Q: The target is a pterin-binding domain-containing protein: MVTKALFVRLEAKPGKEQEVEDFLMGGLPLVEQEPATIAWFGLKIAPSVYGIFDAFPDDAGRKAHLSGKVAEALMAKAPELFAHSPEIMNIDVLAAKLPS

The starting nanobody, numbered sequentially along its chain, is: QVQLVESGGGSVQAGGSLRLSCAASGRKVYALEIAWFRQAPGKERENVAVIRAFEESTYYAESVKGRFTISRDNAKNTVYLQMNSLKPEDTAVYYCAARELSNFLSLRPEDYEYWGQGTQVTVSS

The two are predicted to dock like this:
């Protein structure tokens, strides 16, 4: 059951698109170490535009993710990979369907 | 639990500069929205500057725009307020405050959950 989520919008610098995609795919092993991150998606939205969507049981889980290794790696890579600072949206989940 | 400790206050002549520090513990500073507020004697706390969580986006009160710069050092888990071209009107107790990630900027002290003890800044003419 999830009640909290994040959406992160990421815009790659020109010529960094593959590196951003590699970064997102490489995020999966890190997030698998986060027991409170119930769902996590690396996303390609449009040319040079990417995202992360993830979901948590509660605010404590979301806070843990924001202080975790994925967030740390994102902040470390941001000056190199992204045209702008990551844009992060704090989300309350009103309805969800997850695998049983 | 989040703790904030300010430092760097003091006395300076008008036109001078000071750099305030806000050292955070208990949470990564980039994961919080951090703001500087100030309170002059007999006045209400007012926002001076904000740096958004994870983003490099900043906000400045009109009275300090172009003179003050808020910044974040993730390695030291510290937020700074560089104050240049100081005026006697900048004399106040300066507070570092933090709140959880939010979709919207807030300039209101009541929206900030964590507070430092304050540091005095005195600008003599």
């Amino acid at each position: 059951m999830v009640t909290k989520a994040l959406f992160v919008r990421l815009e790659a610098k020109p010529g960094k698109e593959q590196e951003v995609e590699d970064f997102l795919m490489g995020g999966l092993p890190l997030v698998e170490q986060e027991p409170a991150t119930i769902a996590w998606f690396g996303l390609k939205i449009a040319p040079s535009v990417y995202g992360i969507f993830d979901a948590f049981p509660d605010d404590a889980g979301r806070k843990a993710h924001l202080s975790g290794k994925v967030a740390e790696a994102l902040m470390a890579k941001a000056p190199e990979l992204f045209a702008h600072s990551p844009e992060i949206m704090n989300i309350d989940v009103l309805a969800a369907k997850l695998p049983s | 639990q989040v703790q904030l400790v300010e430092s760097g206050g003091g006395s300076v002549q008008a036109g001078g500069s000071l750099r305030l520090s806000c050292a955070a513990s208990g949470r990564k500073v980039y994961a919080l929205e951090i703001a500087w507020f100030r309170q002059a004697p007999g006045k209400e706390r007012e926002n001076v500057a904000v740096i958004r969580a994870f983003e490099e986006s900043t906000y400045y009160a009109e009275s300090v725009k172009g003179r003050f710069t808020i910044s974040r050092d993730n390695a030291k888990n510290t937020v700074y307020l560089q104050m240049n071209s100081l005026k006697p009107e900048d004399t106040a107790v300066y507070y570092c405050a933090a709140r959880e990630l939010s979709n919207f900027l807030s300039l209101r002290p009541e929206d900030y959950e964590y507070w430092g003890q304050g540091t005095q800044v005195t600008v003599s003419s």

A: All structures and binding effects here are computed, and only experiments could confirm them.

Q: What does the nanobody mutation pair A31S/E56A do in the first round?

A: It is predicted to leave the complex about as stable as before, so the starting design stays. Position 31 in CDR1 only grazes the target's L66 either way. In CDR2, alanine loses E56's contact and backbone hydrogen bond with the target's S85, which suggests these matter little.

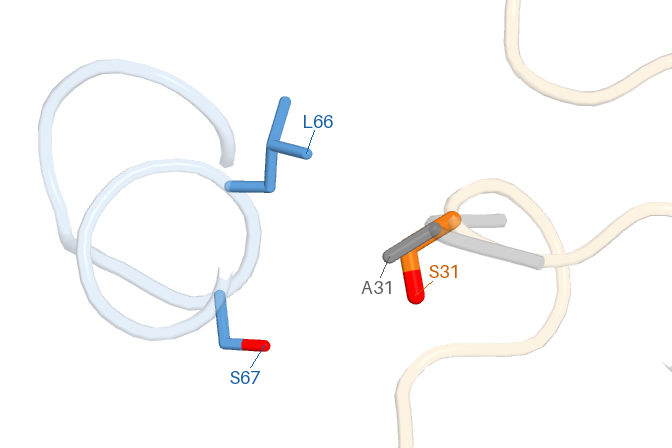
A31S near the target's L66 and S67, with the old side chain gray, the new one orange and target residues blue. Throughout, dashed lines are the polar contacts of just the one model drawn; some don't hold up in repeat predictions, and the text doesn't count them.

Q: What about K28D in CDR1?

A: It is predicted to destabilize the complex greatly. No reliable binding arrangement emerges. K28 has no steady target contact here, so lost contacts don't explain this, though the charge reversal might.

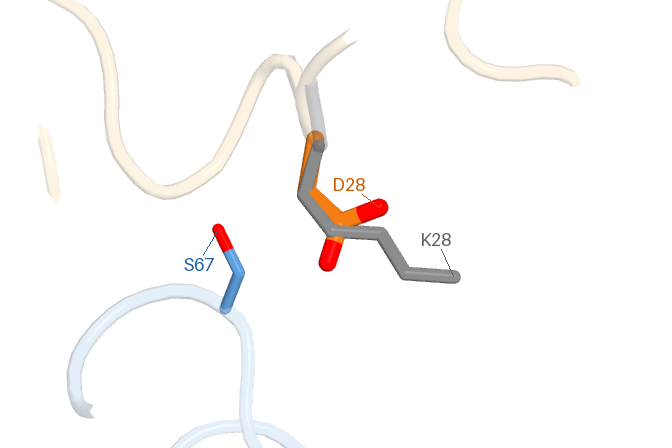
K28D overlaid on the earlier design's pose, near the target's S67.

Q: And E100W in CDR3?

A: A large destabilization is predicted. E100 rests against the target's K63, and with tryptophan the nanobody's placement becomes uncertain. Trading an acid for a bulky ring beside that lysine seems costly in this setting.

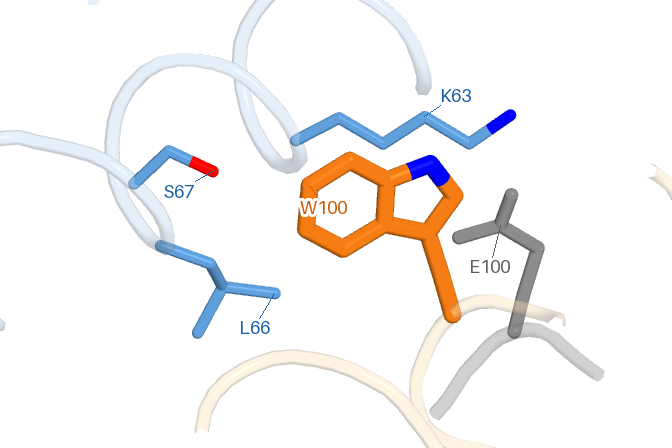
E100W with the target's K63, L66 and S67.

Q: How does R27Y in CDR1 fare?

A: It is predicted to stabilize the complex and becomes the best design so far. Arginine only brushes the target's S67, whereas tyrosine lies against K63 and S67 and hydrogen-bonds to the K63 backbone. A flat ring with a polar tip seems to suit this helical surface.

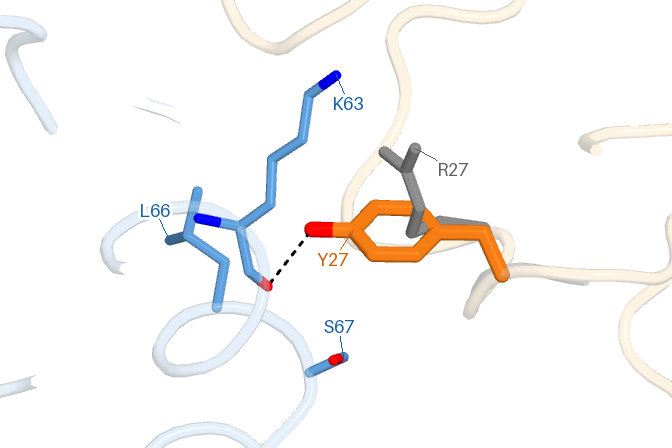
R27Y with the target's K63, L66 and S67.

Q: What does Y27E do to that design?

A: The prediction is a much less stable complex. Its geometry is unresolved. Glutamate might be expected to attract the target's K63, but apparently cannot replace the ring and its hydrogen bond.

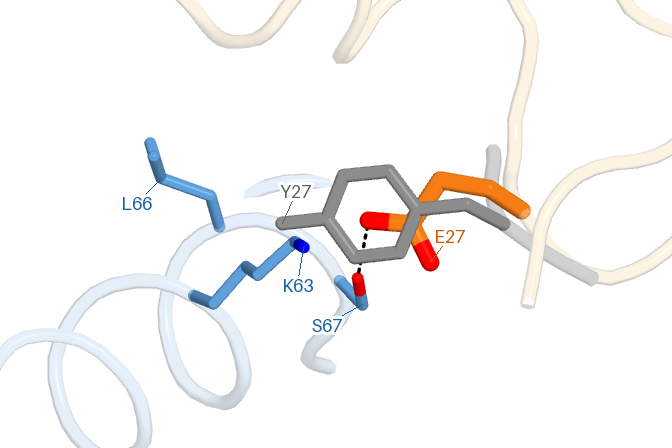
Y27E with the target's K63, L66 and S67.

Q: What happens with F54I/E100W, in CDR2 and CDR3?

A: Together they are predicted to stabilize the complex, and both are carried forward. Isoleucine keeps phenylalanine's contacts with the target's M75 and I88, exchanging L66 for P86. Tryptophan still touches the target's K63, giving up E100's salt bridge to it but also removing a negative charge near the target's D59.

Elsewhere, the binder's K28 gains a salt bridge to the target's E72, its Y30 gains hydrogen bonds to the L66 and E72 backbones, and its L101 leaves L66. Since E100W alone fares badly on the starting design, its effect seems to depend on Y27, I54 or both.

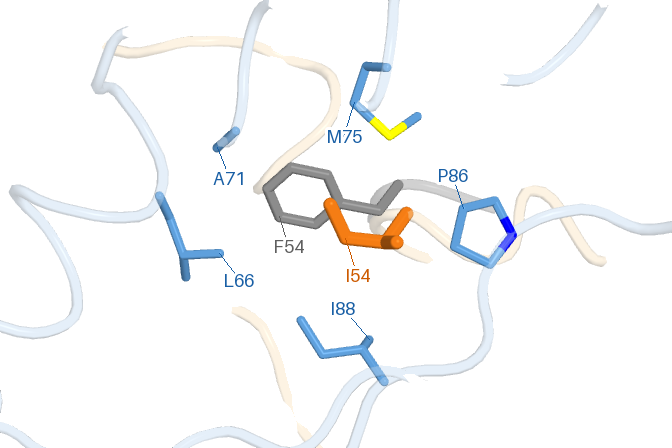
F54I with the target's L66, A71, M75, P86 and I88.

Q: What about A31V/W100Y?

A: This pair is predicted to destabilize the complex sharply. V31, Y100 and the binder's L101 all gain contact with the target's L66, and Y100 keeps K63. However, the binder's Y27 loses its hydrogen bond, and both it and K28 leave the target's S67. Crowding around L66 may displace CDR1, though neither mutation is isolated.

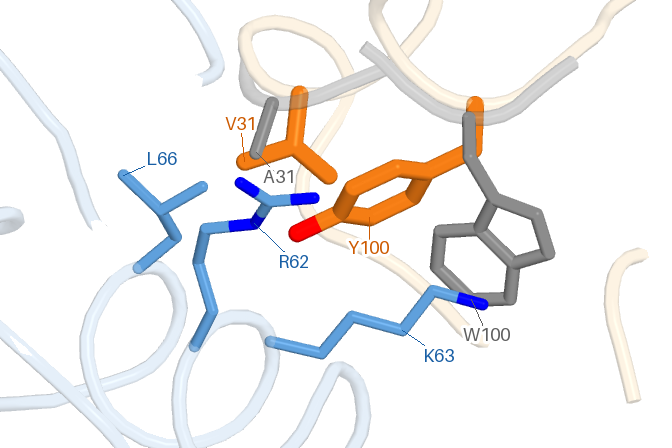
W100Y and A31V with the target's R62, K63 and L66.

Q: And N103I in CDR3?

A: The complex is predicted to be far less stable. No dependable placement is found. N103 touches the target's N90 and hydrogen-bonds to its backbone, in a strand, and an isoleucine side chain cannot make such a bond.

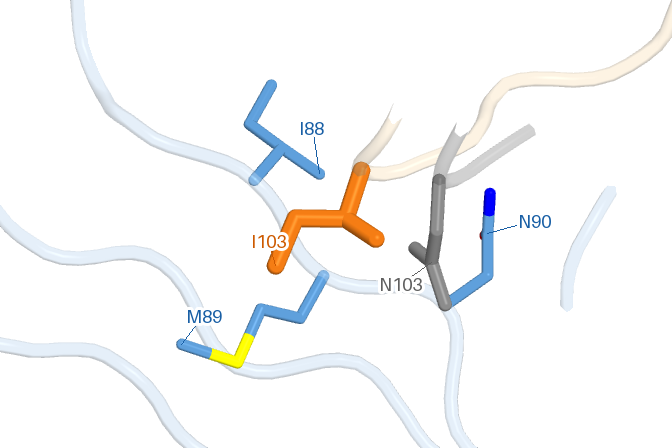
N103I with the target's I88, M89 and N90.

Q: How does Y27G/E56S compare with the best design so far?

A: It is predicted to destabilize the complex. Glycine loses all of tyrosine's contacts, and serine loses E56's faint ones with the target's M75 and S85, while the binder's A31 settles against L66. The missing ring is the likelier cause, given how little E56 touches.

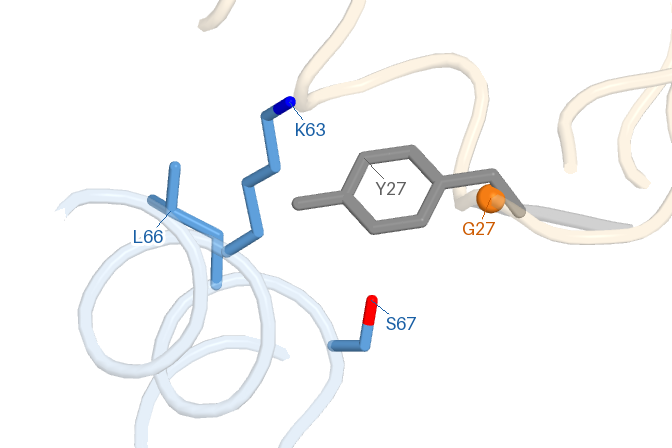
Y27G with the target's K63, L66 and S67.

Q: What does Y27G/L101I do?

A: A steep drop in the complex's stability is predicted. Position 27 again loses its contacts. In CDR3, isoleucine keeps L101's contact with the target's I88 and its backbone hydrogen bond to N90, but no longer nestles against N90. The binder's K28 salt bridge and both Y30 hydrogen bonds also vanish, so branching near the backbone at 101 may compound the loss of tyrosine.

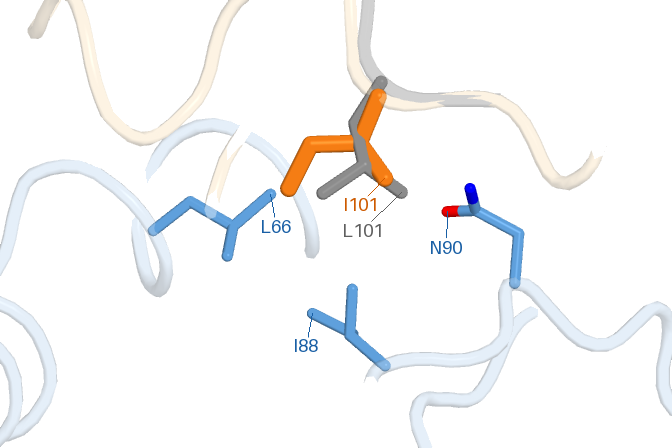
L101I with the target's L66, I88 and N90.

Q: What about Y27D?

A: It is predicted to destabilize the complex severely. The binding mode becomes uncertain, and short, charged aspartate presumably cannot cover the target's K63 and S67 as tyrosine does.

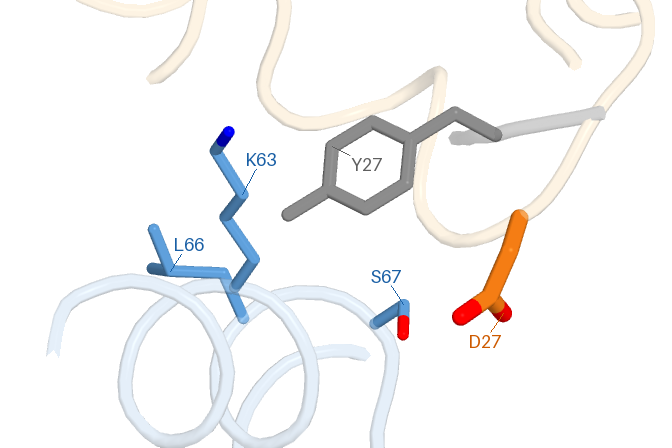
Y27D overlaid on the earlier design's pose, with the target's K63, L66 and S67.

Q: And Y27N/K28R?

A: The pair is predicted to make the complex much less stable. There is no trustworthy arrangement to inspect. Arginine could in principle keep K28's salt bridge to the target's E72, so losing the ring at 27 is the stronger suspect.

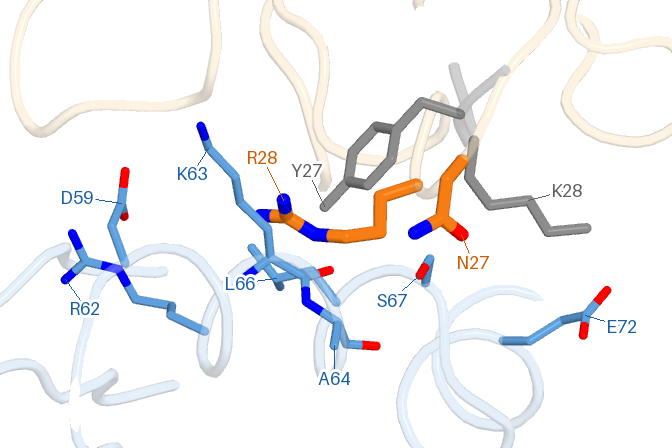
Y27N and K28R overlaid on the earlier design's pose, with the target's D59, R62, K63, A64, L66, S67 and E72.

Q: How does Y30L in CDR1 fare?

A: Strong destabilization is predicted. The nanobody finds no clear position. Y30 lies against the target's A71, E72 and M75 and hydrogen-bonds to the L66 and E72 backbones. Leucine is hydrophobic too, but lacks the ring and hydroxyl that probably secure this fit.

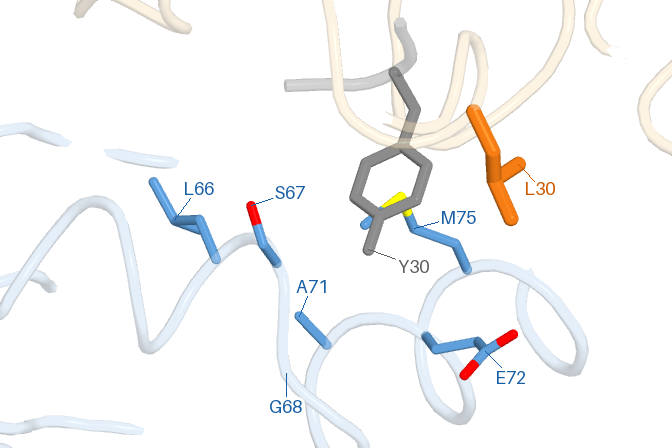
Y30L with the target's L66, S67, G68, A71, E72 and M75.

Q: What happens with N103S?

A: It is predicted to destabilize the complex substantially. Serine keeps the hydrogen bond to the target's N90 backbone but loses asparagine's close fit against that residue, and the binder's E55 loses its backbone bond to the target's S85. Size and shape apparently matter here alongside hydrogen bonding.

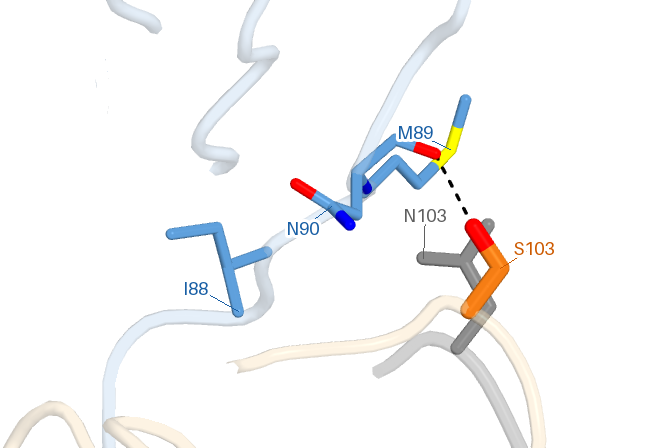
N103S with the target's I88, M89 and N90.

Q: What about Y30D/I54L?

A: A far less stable complex is predicted. Its arrangement is unclear. Aspartate removes the Y30 ring and could put an acid beside the target's E72, while leucine reshapes the side chain facing M75, P86 and I88. Their effects cannot be separated, though Y30L suggests that losing tyrosine could suffice.

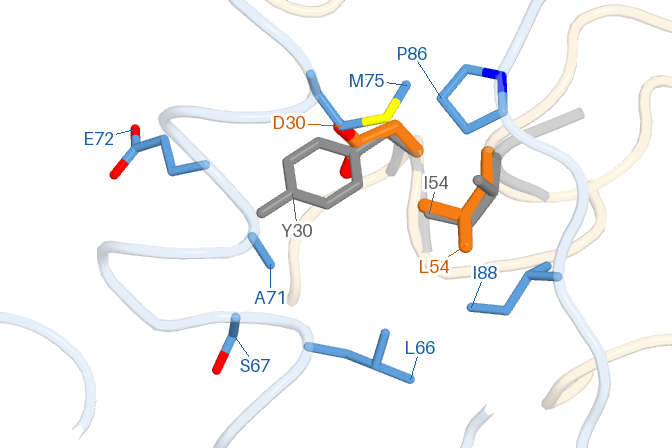
I54L and Y30D overlaid on the earlier design's pose, with the target's L66, S67, A71, E72, M75, P86 and I88.

Q: And Y27I/L101D?

A: These are predicted to destabilize the complex heavily. Isoleucine loses the target's K63 and only skims S67. Aspartate hydrogen-bonds to the target's N90 but gives up leucine's hydrophobic contact with I88. The binder's K28 also loses S67 and E72, and its Y30 loses the bond to L66, so both loops appear to suffer.

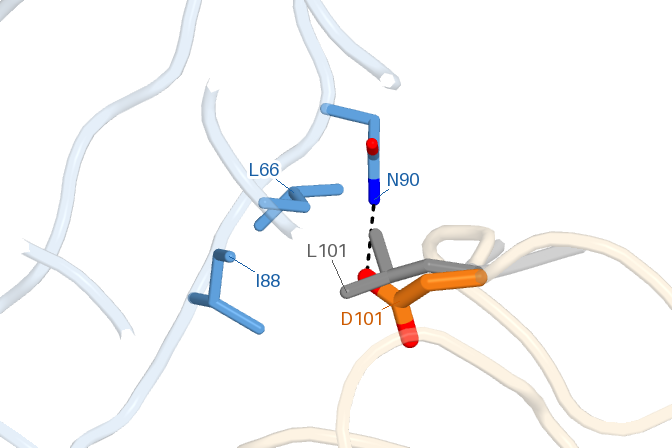
L101D with the target's L66, I88 and N90.

Q: What does S102I in CDR3 do?

A: It is predicted to destabilize the complex by a wide margin. No convincing placement remains. S102 only grazes the target's N90, so its contacts explain little, but a bulky branched residue may disturb the neighboring L101 and N103.

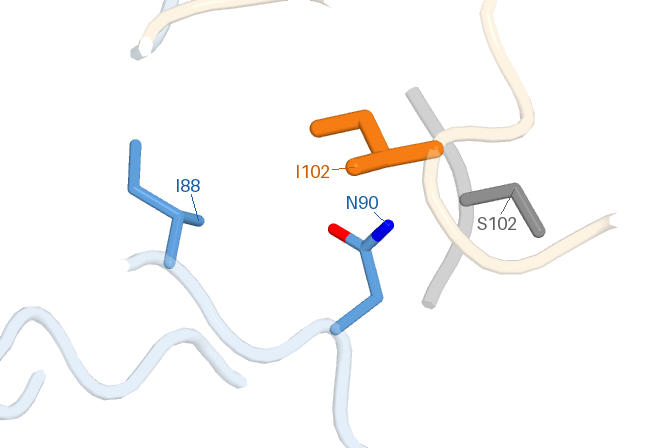
S102I with the target's I88 and N90.

Q: How about K28P/E55S, in CDR1 and CDR2?

A: The pair is predicted to stabilize the complex and becomes the best design so far. Proline keeps contact with the target's S67 but loses the E72 salt bridge. Serine keeps the backbone hydrogen bond to the target's S85 while shedding E55's contacts with E87 and I88, including a bond to the I88 backbone.

Contacts alone don't explain the gain. Proline may stiffen CDR1, and serine may relieve repulsion from the target's E87, but neither is tested alone.

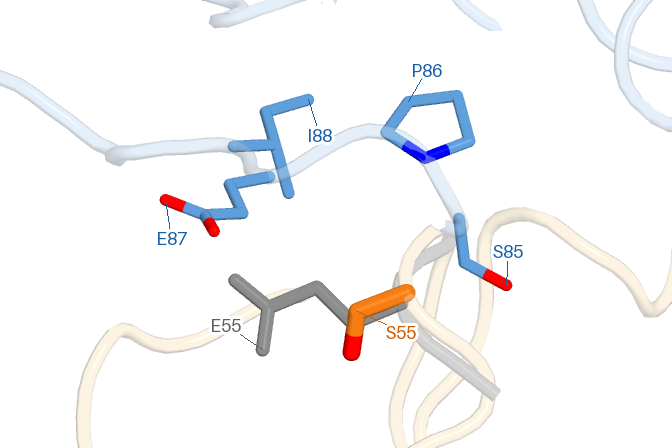
E55S with the target's S85, P86, E87 and I88.

Q: What happens with Y27H/P28Q?

A: A major destabilization is predicted. Histidine keeps the target's S67 but loses both the contact and the hydrogen bond with K63. Glutamine scarcely reaches S67, while the binder's A31 gains contact with L66. A shorter ring and a more flexible loop could each contribute.

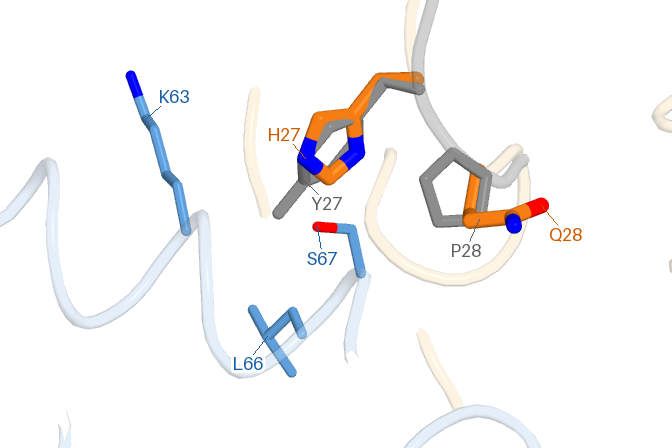
Y27H and P28Q with the target's K63, L66 and S67.

Q: Which design is best overall?

A: The one carrying R27Y/K28P/F54I/E55S/E100W, predicted to form a far more stable complex than the starting design, with a confidently modelled interface.

Its sequence is: QVQLVESGGGSVQAGGSLRLSCAASGYPVYALEIAWFRQAPGKERENVAVIRAISESTYYAESVKGRFTISRDNAKNTVYLQMNSLKPEDTAVYYCAARWLSNFLSLRPEDYEYWGQGTQVTVSS

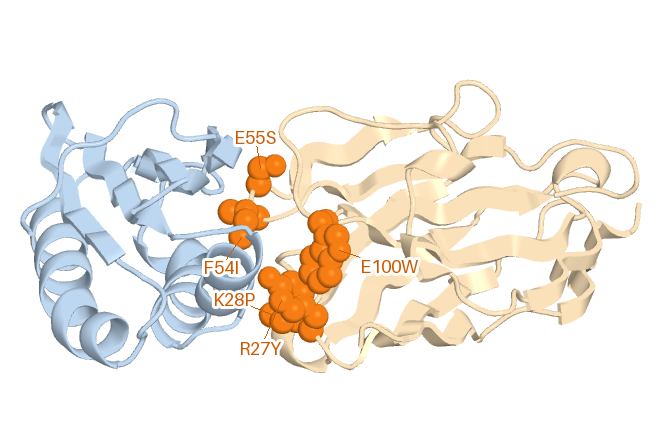
The whole final complex, with the target pale blue, the binder pale orange and side chains that differ from the start as orange spheres.

Q: What does this target want from a binder?

A: On the target's helical surface, the predictions favor two tyrosines that combine ring contact with hydrogen bonds to the target's backbone: Y27 against K63 and S67, and Y30 against A71, E72 and M75. Tryptophan at binder position 100 suits the target's K63 in the company of Y27 and I54, with that hydrophobic isoleucine meeting the target's M75, P86 and I88. Proline at 28 and a small serine at 55 are favored as a pair.

Along the target's strand, the predictions favor leucine at binder position 101 against I88 and N90, and asparagine at 103 to both fit against N90 and bond to its backbone, with a small serine between them.

They argue against replacing either tyrosine, putting acids at 27 or 28, adding bulk at 102, or swapping N103 for a hydrophobic or shorter residue. They also caution against crowding the target's L66 at the expense of the Y27 hydrogen bond.